Tuning a minibinder against an Actinomycetes aminotransferase

A surface that mixes acidic, polar and nonpolar side chains poses a chemical problem for any binder. Carboxylates and amides are well solvated, so covering them is costly unless the binder replaces the water with suitable partners, while the hydrocarbon beside them calls for close packing. The helical site considered here, on an aminotransferase from Actinomycetes, is such a surface.

Target sequence: MRTEGPAEAHRDGHDLRHHGDAEVRDDGSALVDLAVNVRADTPPRWLRERVAASLDGLAAYPDGRAARAAVAARHGLPVERVLLTAGAAEAFVLLARALKVRRPVVVHPQFTEPEAALRDAGHSVDRVVLRAEDGFRLDPAAVPETADLVVVGNPTNPTSVLHPARTIRRLARPGRTLVVDEAFMDAVPGEREALAGHTDVPGLVVLRSLTKTWGLAGLRIGYVLAAPETVADLERAQPLWPVSTPALVAAEACMGAQALAEAAHAAHRVAADRAHLVAGLEEFADDGVRVVGPAQGPFVLVRLPRAAAVRGRLRALGFAVRRGDTFPGLDGEWLRLAVRDRTTVNRFLQALDQALALTR

Starting minibinder, 77 residues: SDEELKKKRKKIRKIQRKAYKDLRKDDDVDIDTSNDFFKDAYKFLNAVFDSGTYTDEHEKKLKKIFKKYGLDYDDYA

Modelled complex:
């Protein structure tokens, strides 16, 4: 018997199941999309062709071994430390259900699915809410010593804050699972501050995603890097053949040397385009627009007066942006903006100027 | 200097926004015309930013943009 719907039951000021796709889901295909964090012009043609060719093999059950080995090789890890998942959403469900968790802590604001999955599994979730006044920087001392699971995003969605790896490491404790959501780490040049591939942090679980950089949101593919015993526990809770053949082929293809070089180049392009967006947003300081910085992910969080009204006017002008008030720790004065190319950003900044003129 | 240019662009933006709001309130001006004014105004600000300076030619172009839409820039300056 289900006693409540997941998102509606958790409407204590925040809709945990509201995501960026809600901004474009209905009739939103005519909008310029700055709400969804998937990189524009993806998946690339070579990847689409690889995925399309995989359809010749659909009569056989999926075999994840080659993709798992490719991920392991990419991170310099033994295969026993790798688990492929049907996106980060499955990874959070597995973490919530397969591990013994008594006092989970989620560091907010961040992506809401970790808390939603923990609550759906019947856990009471404690929040550590980072403050705008502190630049949303992590303070490890704020996390209770008794927490046996801690979730932090790095770089954090929606704040775009990149926490130093040494700061995150201070959360590690004997008997604690430390979950680091690195879904956007491949958008950070050189993947500086990444903990993927580290084997010397007790209880570390790293989540990685292929959906954002490669435009694979529709395939549902990601992976977990953790100690072999943790991977085994998660795998036992996973349905058989959890990842489809097209998703496995995409995962393997994205681990090749040329694909990794393409992702690294894209990360540098995103950094340049982000700098252009930030510079343009700073022109609106007198309107009360404040950028959370320095932003390190493929999106920027902004604070501005009457953000809901401005968002409505931006939509009327053809632009979808992500409302911030569905993230715990953020109120109605926040918007998240995906980084786009310079031409798109210039059109957006024109629309923002126009929206601000009408809103006062 | 960069600071002087930034101040000039801010002043021009406020003038252009006021003119835009005046066009929106005018019953004889359709919304497409007011949107075209704002597009021209925004392109002007970008051109000033890209050039790194504000010249007499920029001033003439700004006045010409206002005149194109039936406005007198000097009423706003």
């Amino acid at each position: 018997m289900r006693t409540e719907g997941p998102a509606e039951a958790h409407r204590d000021g925040h809709d945990l199941r509201h995501h960026g796709d809600a901004e474009v889901r209905d009739d939103g295909s005519a909008l310029v999309d700055l709400a969804v964090n998937v990189r524009a012009d993806t998946p690339p043609r070579w990847l689409r062709e690889r995925v399309a060719a995989s359809l010749d093999g659909l009569a056989a059950y999926p075999d994840g071994r080659a993709a798992r080995a490719a991920v392991a090789a990419r991170h310099g890890l033994p295969v026993e430390r790798v688990l492929l998942t049907a996106g980060a959403a499955e990874a959070f469900v597995l973490l919530a259900r397969a591990l013994k968790v008594r006092r989970p802590v989620v560091v907010h604001p961040q992506f809401t699915e970790p808390e939603a999955a923990l609550r759906d599994a019947g856990h009471s979730v404690d929040r550590v809410v980072l403050r705008a006044e502190d630049g949303f920087r992590l303070d490890p001392a704020a996390v209770p010593e008794t927490a046996d699971l801690v979730v932090v995003g790095n770089p954090t969605n929606p704040t775009s804050v990149l926490h130093p790896a040494r700061t995150i490491r201070r959360l590690a404790r004997p008997g604690r699972t430390l979950v680091v959501d690195e879904a956007f780490m491949d958008a950070v040049p050189g993947e500086r501050e990444a903990l993927a591939g580290h084997t010397d942090v007790p209880g570390l679980v790293v989540l990685r995603s292929l959906t954002k950089t490669w435009g694979l949101a529709g395939l549902r593919i990601g992976y977990v890097l953790a100690a072999p015993e943790t991977v085994a526990d998660l795998e036992r809770a996973q349905p058989l053949w959890p990842v489809s053949t097209p998703a496995l082929v995409a995962a393997e293809a994205c681990m090749g040397a040329q694909a990794l070089a393409e992702a690294a180049h894209a990360a540098h392009r995103v950094a340049a385009d982000r700098a252009h967006l930030v510079a343009g947003l700073e022109e609106f300081a007198d309107d009360g627009v404040r950028v959370v910085g320095p932003a390190q992910g493929p999106f920027v969080l902004v604070r501005l007066p009457r953000a809901a009204a401005v968002r409505g006017r931006l939509r009327a002008l053809g632009f979808a942006v992500r409302r911030g008030d569905t993230f715990p720790g953020l109120d109605g004065e926040w918007l998240r903006l995906a980084v786009r190319d310079r031409t798109t950003v210039n059109r957006f900044l024109q629309a923002l100027d126009q929206a601000l003129a009408l809103t006062r | 200097s960069d600071e002087e240019l930034k101040k000039k662009r801010k002043k021009i933006r406020k003038i252009q926004r006021k003119a835009y709001k005046d066009l929106r309130k005018d019953d004889d001006v359709d919304i497409d015309t007011s949107n075209d004014f704002f597009k021209d105004a925004y392109k002007f600000l970008n051109a000033v930013f890209d050039s790194g300076t504000y010249t007499d030619e920029h001033e003439k172009k700004l006045k010409k943009i206002f005149k194109k839409y039936g406005l007198d820039y000097d009423d706003y300056a």

Every structure and every effect on binding described here is computed by a predictive model, not measured.

In the starting complex, the binder's first helix presents basic side chains to the target's Glu283, Asp286, Asp287 and Asp353, then runs past its Ala357 and Leu358. The second helix sets aromatic rings against the target's Gln350, Asp353 and Gln354. Each step mutates the parent sequence, meaning the best design so far, and is judged against it.

The first step, Arg17→Trp in the binder's first helix, is predicted to destabilize the complex greatly. Arginine forms salt bridges with the target's Asp287 and Asp353 and rests against its Ala357, whereas the tryptophan variant cannot be placed on the target with confidence. A bulky, neutral indole is probably a poor match for these carboxylates. The parent sequence keeps Arg17.

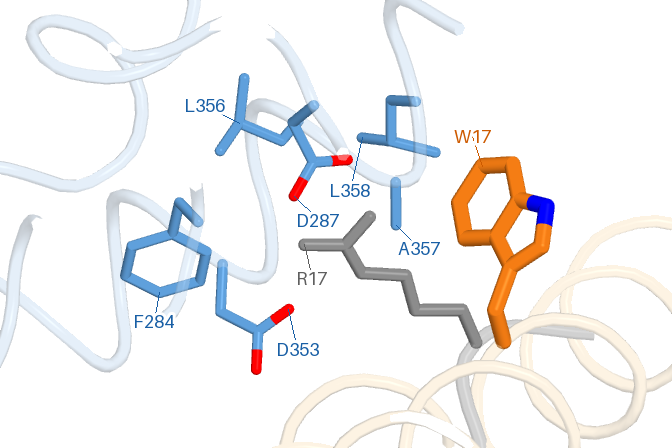
Arg17→Trp overlaid on the parent's pose, with the old side chain in gray, the new one in orange, and target residues including Asp287, Asp353 and Ala357 in blue. Each close-up shows one of several predicted models, with close polar atoms joined by dashes; the discussion ignores those that don't recur across predictions.

One turn back along the helix, Arg13→Phe gives a poorer predicted binder. Arg13 pairs with the target's Glu283 and Asp353 and donates a hydrogen bond to the Glu283 backbone. A phenyl ring can do neither, which may explain the loss, although the variant has no reliable binding geometry to inspect. The mutation is dropped.

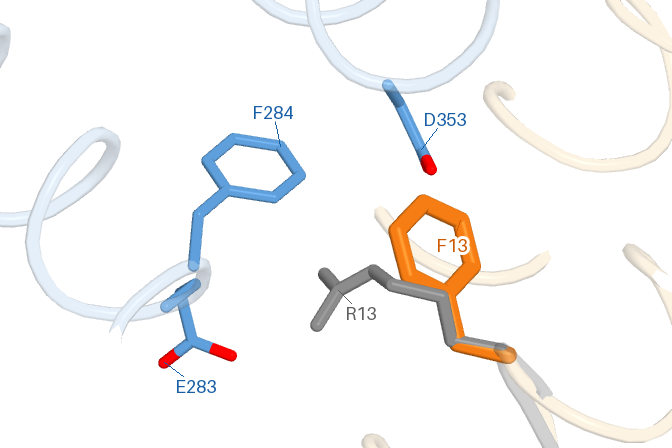
Arg13→Phe overlaid on the parent's pose, beside the target's Glu283, Phe284 and Asp353.

With Tyr20→Met, also in the first helix, predicted affinity falls steeply. Tyrosine hydrogen-bonds to the target's Gln354 and lies against that residue, Ala357 and Leu358. With methionine, the binder's position becomes uncertain. A flexible thioether likely replaces neither the flat ring nor its polar tip, and Tyr20 stays.

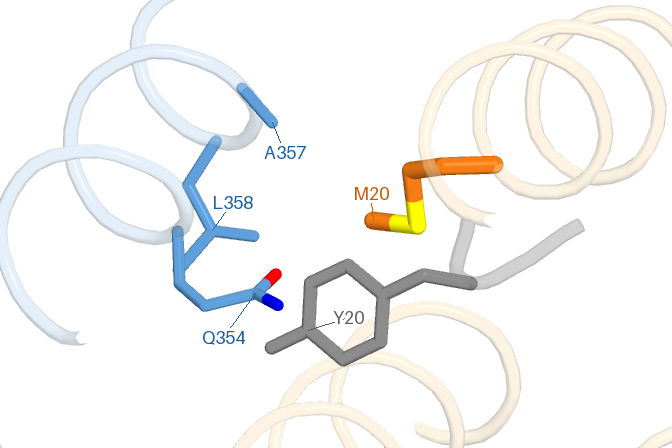
Tyr20→Met with the target's Gln354, Ala357 and Leu358.

Arg24→Asp, a turn further on, makes a much poorer predicted binder. Arginine here leans on the target's Leu358, a reminder that long charged side chains also offer packing surface. The variant has no dependable docked structure, so the cause is open: aspartate is shorter, reverses the charge and is less favorable in a helix. Arg24 is retained.

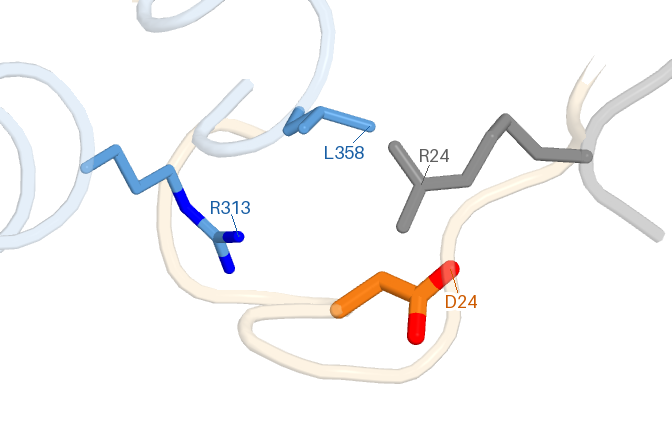
Arg24→Asp overlaid on the parent's pose, with the target's Arg313 and Leu358.

The next step, Arg13→Gln, is predicted to destabilize the complex severely, and is discarded. Arginine's links to the target's Glu283 and Asp353 give way to an unresolved binding mode. Glutamine can donate hydrogen bonds, yet it fares even worse than phenylalanine. Together the two results suggest that this position needs arginine's charge or reach, and that polarity is not enough.

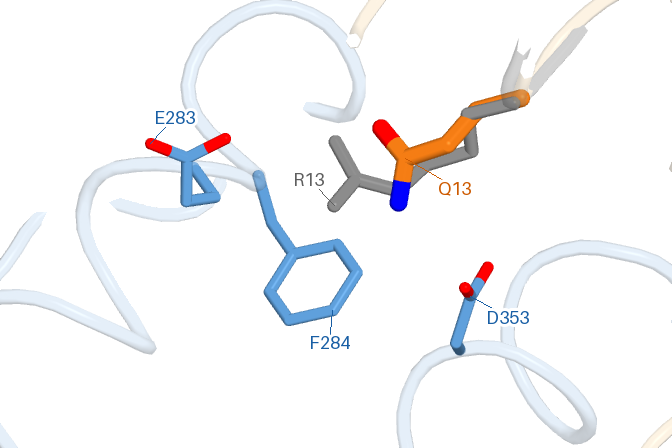
Arg13→Gln overlaid on the parent's pose, near the target's Glu283, Phe284 and Asp353.

When Tyr20→Phe is combined with Phe38→Leu in the second helix, predicted affinity drops sharply. In the parent sequence, Tyr20 hydrogen-bonds to the target's Gln354, and Phe38 covers the target's Asp353 and Gln354. The variant lacks the hydroxyl of one and the ring of the other, and finds no convincing placement. Either loss could be responsible, and neither mutation is kept.

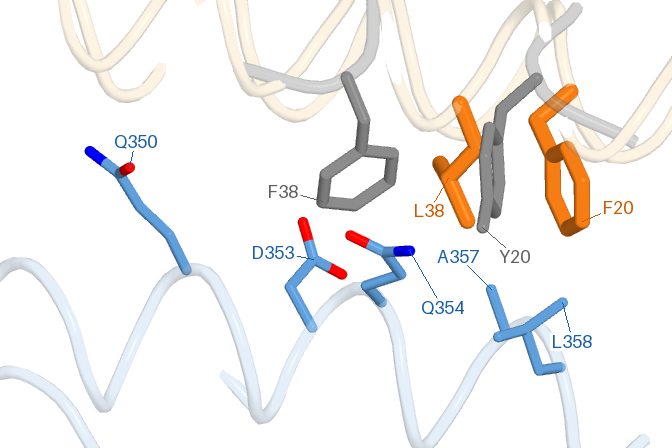
Tyr20→Phe and Phe38→Leu with the target's Gln350, Asp353, Gln354, Ala357 and Leu358.

Arg9→His, early in the first helix, yields a far poorer predicted binder. Arg9 makes a salt bridge with the target's Glu283, while the histidine variant's contacts cannot be assigned reliably. Histidine is shorter and mostly uncharged at neutral pH, so it plausibly cannot sustain that pairing. The parent sequence is unchanged.

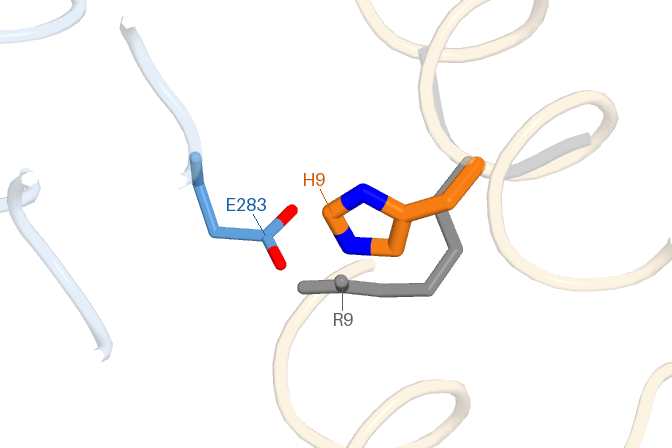
Arg9→His overlaid on the parent's pose, opposite the target's Glu283.

Tyr42→Trp, in the second helix, is predicted to stabilize the complex. Tyrosine sits against the target's Gln350 and Asp353. Tryptophan keeps those contacts, reaches the target's Leu349 and adds a hydrogen bond to Asp353. The indole seems to suit this mixed patch by offering a broader nonpolar face together with an NH donor. Although the binder's Lys10 stops packing against the target's Asp286, this variant becomes the parent sequence.

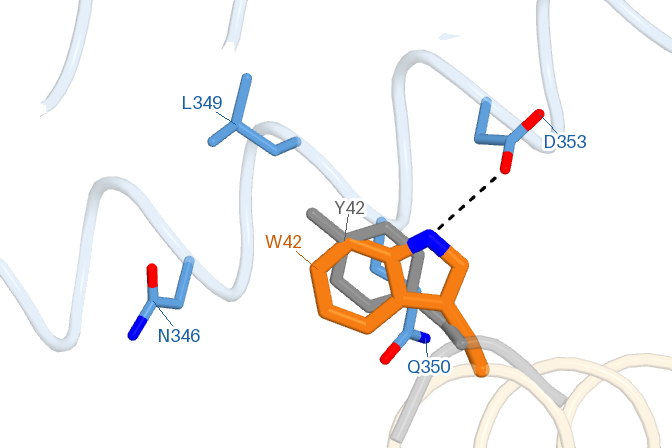
Tyr42→Trp with the target's Asn346, Leu349, Gln350 and Asp353.

With Lys21→Leu in the first helix and Phe49→Arg in the second, predicted affinity rises. Lys21 rests on the target's Ala357, while leucine only grazes Ala357 and Leu358. Phe49 has no consistent partner, whereas arginine hydrogen-bonds to the target's Asn346, despite approaching the like charge of its Arg342. Elsewhere, the binder's Arg13 and Trp42 gain packing against the target's Glu283 and Phe284, respectively. The new hydrogen bond or the extra packing may help, but the benefit cannot be assigned to either mutation alone. Both are carried forward.

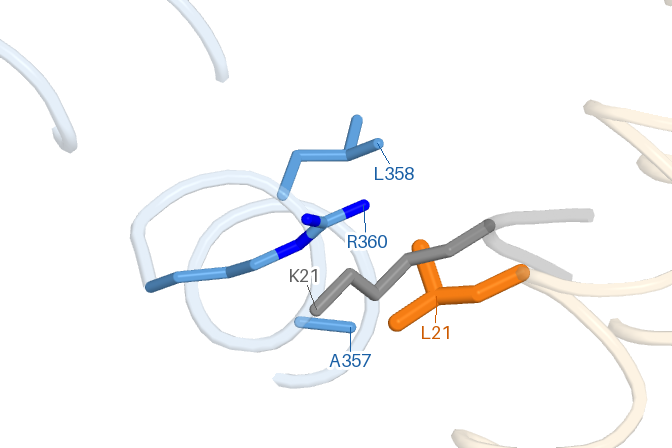
Lys21→Leu with the target's Ala357, Leu358 and Arg360.

Asp32→Glu, in the second helix, gives a better predicted binder and joins the parent sequence. Neither side chain makes lasting contact with the target, so no direct interaction explains the gain. The binder's Arg13 does trade its packing and salt bridge with the target's Glu283 for a salt bridge with Asp353. An indirect effect, perhaps through glutamate's greater helix propensity, is possible.

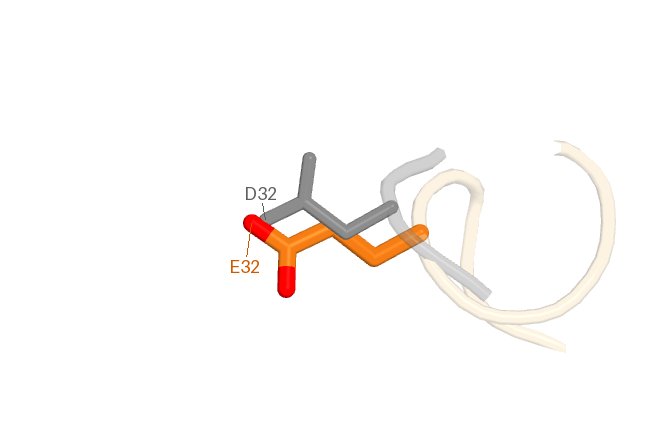
Asp32→Glu, with no target residue near enough to be drawn.

Arg17→Lys is predicted to destabilize the complex substantially. Lysine keeps the salt bridges to the target's Asp287 and Asp353 and the contact with Ala357, so its own partners do not explain the result. Nearby, however, the binder's Lys14 loses its salt bridge and packing with the target's Asp286, and the binder's Leu21 comes away from Ala357. Arginine's broad guanidinium group may hold the helix in a position that serves these neighbors. Arg17 remains.

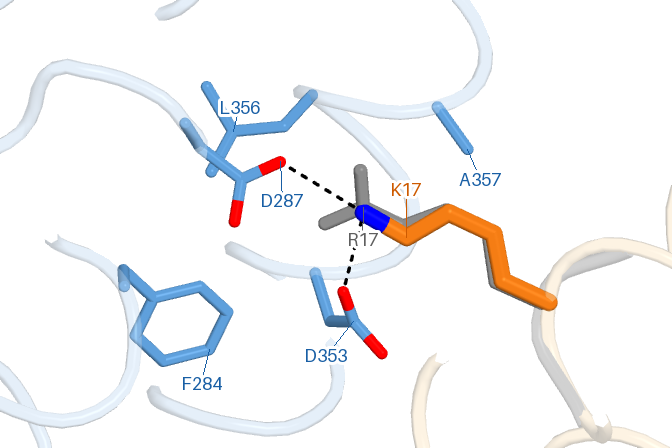
Arg17→Lys among the target's Phe284, Asp287, Asp353, Leu356 and Ala357.

Pairing Arg9→Tyr with Phe38→Val lowers predicted affinity. Tyrosine touches the target's Glu283 but gives up the salt bridge, and valine retains the target's Gln350 and Gln354 but no longer reaches Asp353. The binder's Arg13 also loses packing against Asp353, and its Arg49 leaves the target's Asn346 and Arg342. Lost charge and lost bulk could each contribute, and both mutations are set aside.

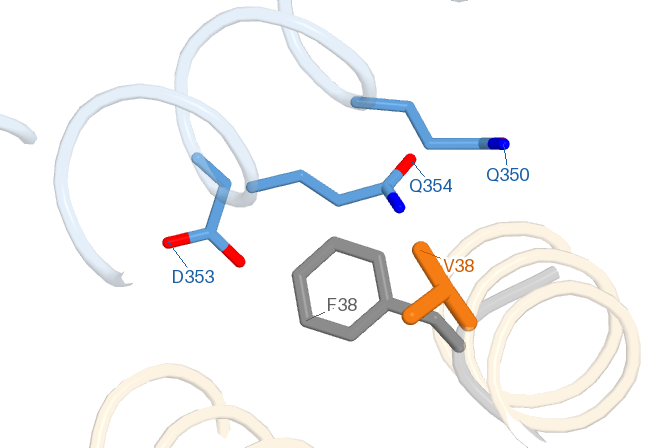
Phe38→Val with the target's Gln350, Asp353 and Gln354.

Arg17→Gln produces a poorer predicted binder and is not adopted. Glutamine still meets the target's Ala357 and hydrogen-bonds to the side chain and backbone of Asp353, but the salt bridges to Asp287 and Asp353 are gone. The penalty is smaller than with positively charged lysine, which suggests that shape and hydrogen-bond geometry matter here beyond charge alone.

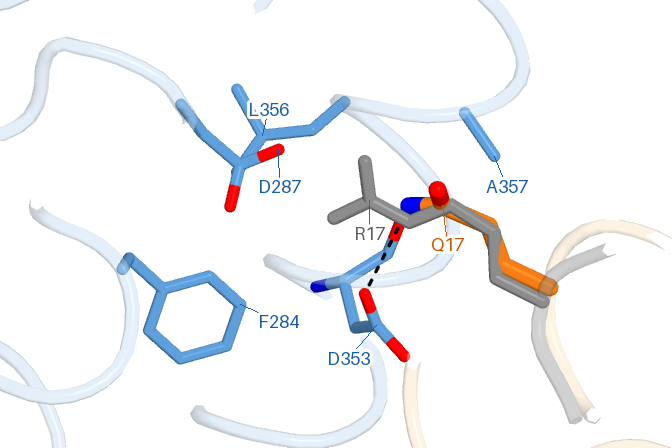
Arg17→Gln with target residues including Asp287, Asp353 and Ala357.

With Arg9→Gln, predicted affinity falls. The salt bridge to the target's Glu283 disappears, and glutamine finds no stable contact in its place. As with histidine and tyrosine, the result is consistent with a need for a long, positive side chain, and Arg9 stays.

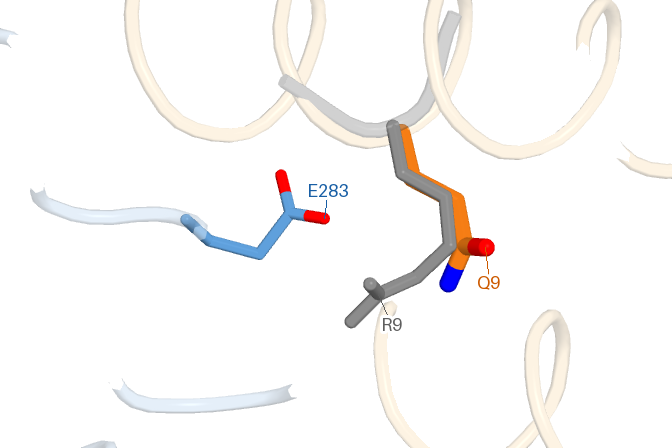
Arg9→Gln opposite the target's Glu283.

The best design overall carries Lys21→Leu, Asp32→Glu, Tyr42→Trp and Phe49→Arg, and is a far better predicted binder than the starting design, with a confidently modelled interface.

Final sequence: SDEELKKKRKKIRKIQRKAYLDLRKDDDVDIETSNDFFKDAWKFLNAVRDSGTYTDEHEKKLKKIFKKYGLDYDDYA

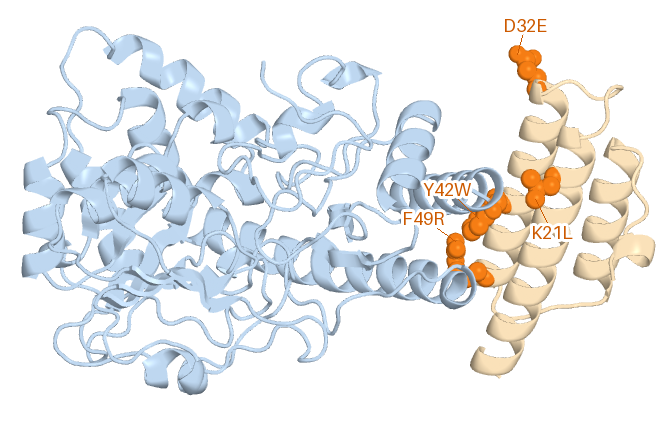
The whole final complex, with the target in pale blue, the binder in pale orange, and the side chains that differ from the start as orange spheres.

Against this target, the predictions favor a first helix with arginines at positions 9, 13 and 17, facing the target's Glu283, Asp287 and Asp353, while lysines at 10 and 14 meet its Asp286. Further along, they favor tyrosine at 20 and arginine at 24, where the target presents Gln354 and Leu358. On the second helix, they favor tryptophan at 42, which combines packing against the target's Phe284 and Leu349 with a hydrogen bond to Asp353, and glutamate at 32, away from the interface. The binder's Leu21, Phe38 and Arg49 belong to the favored design too, though their support comes only from paired mutations. The predictions argue against neutral replacements for the arginines at 9, 13 and 17, methionine at 20 and aspartate at 24, and against assuming that lysine can stand in for arginine at 17.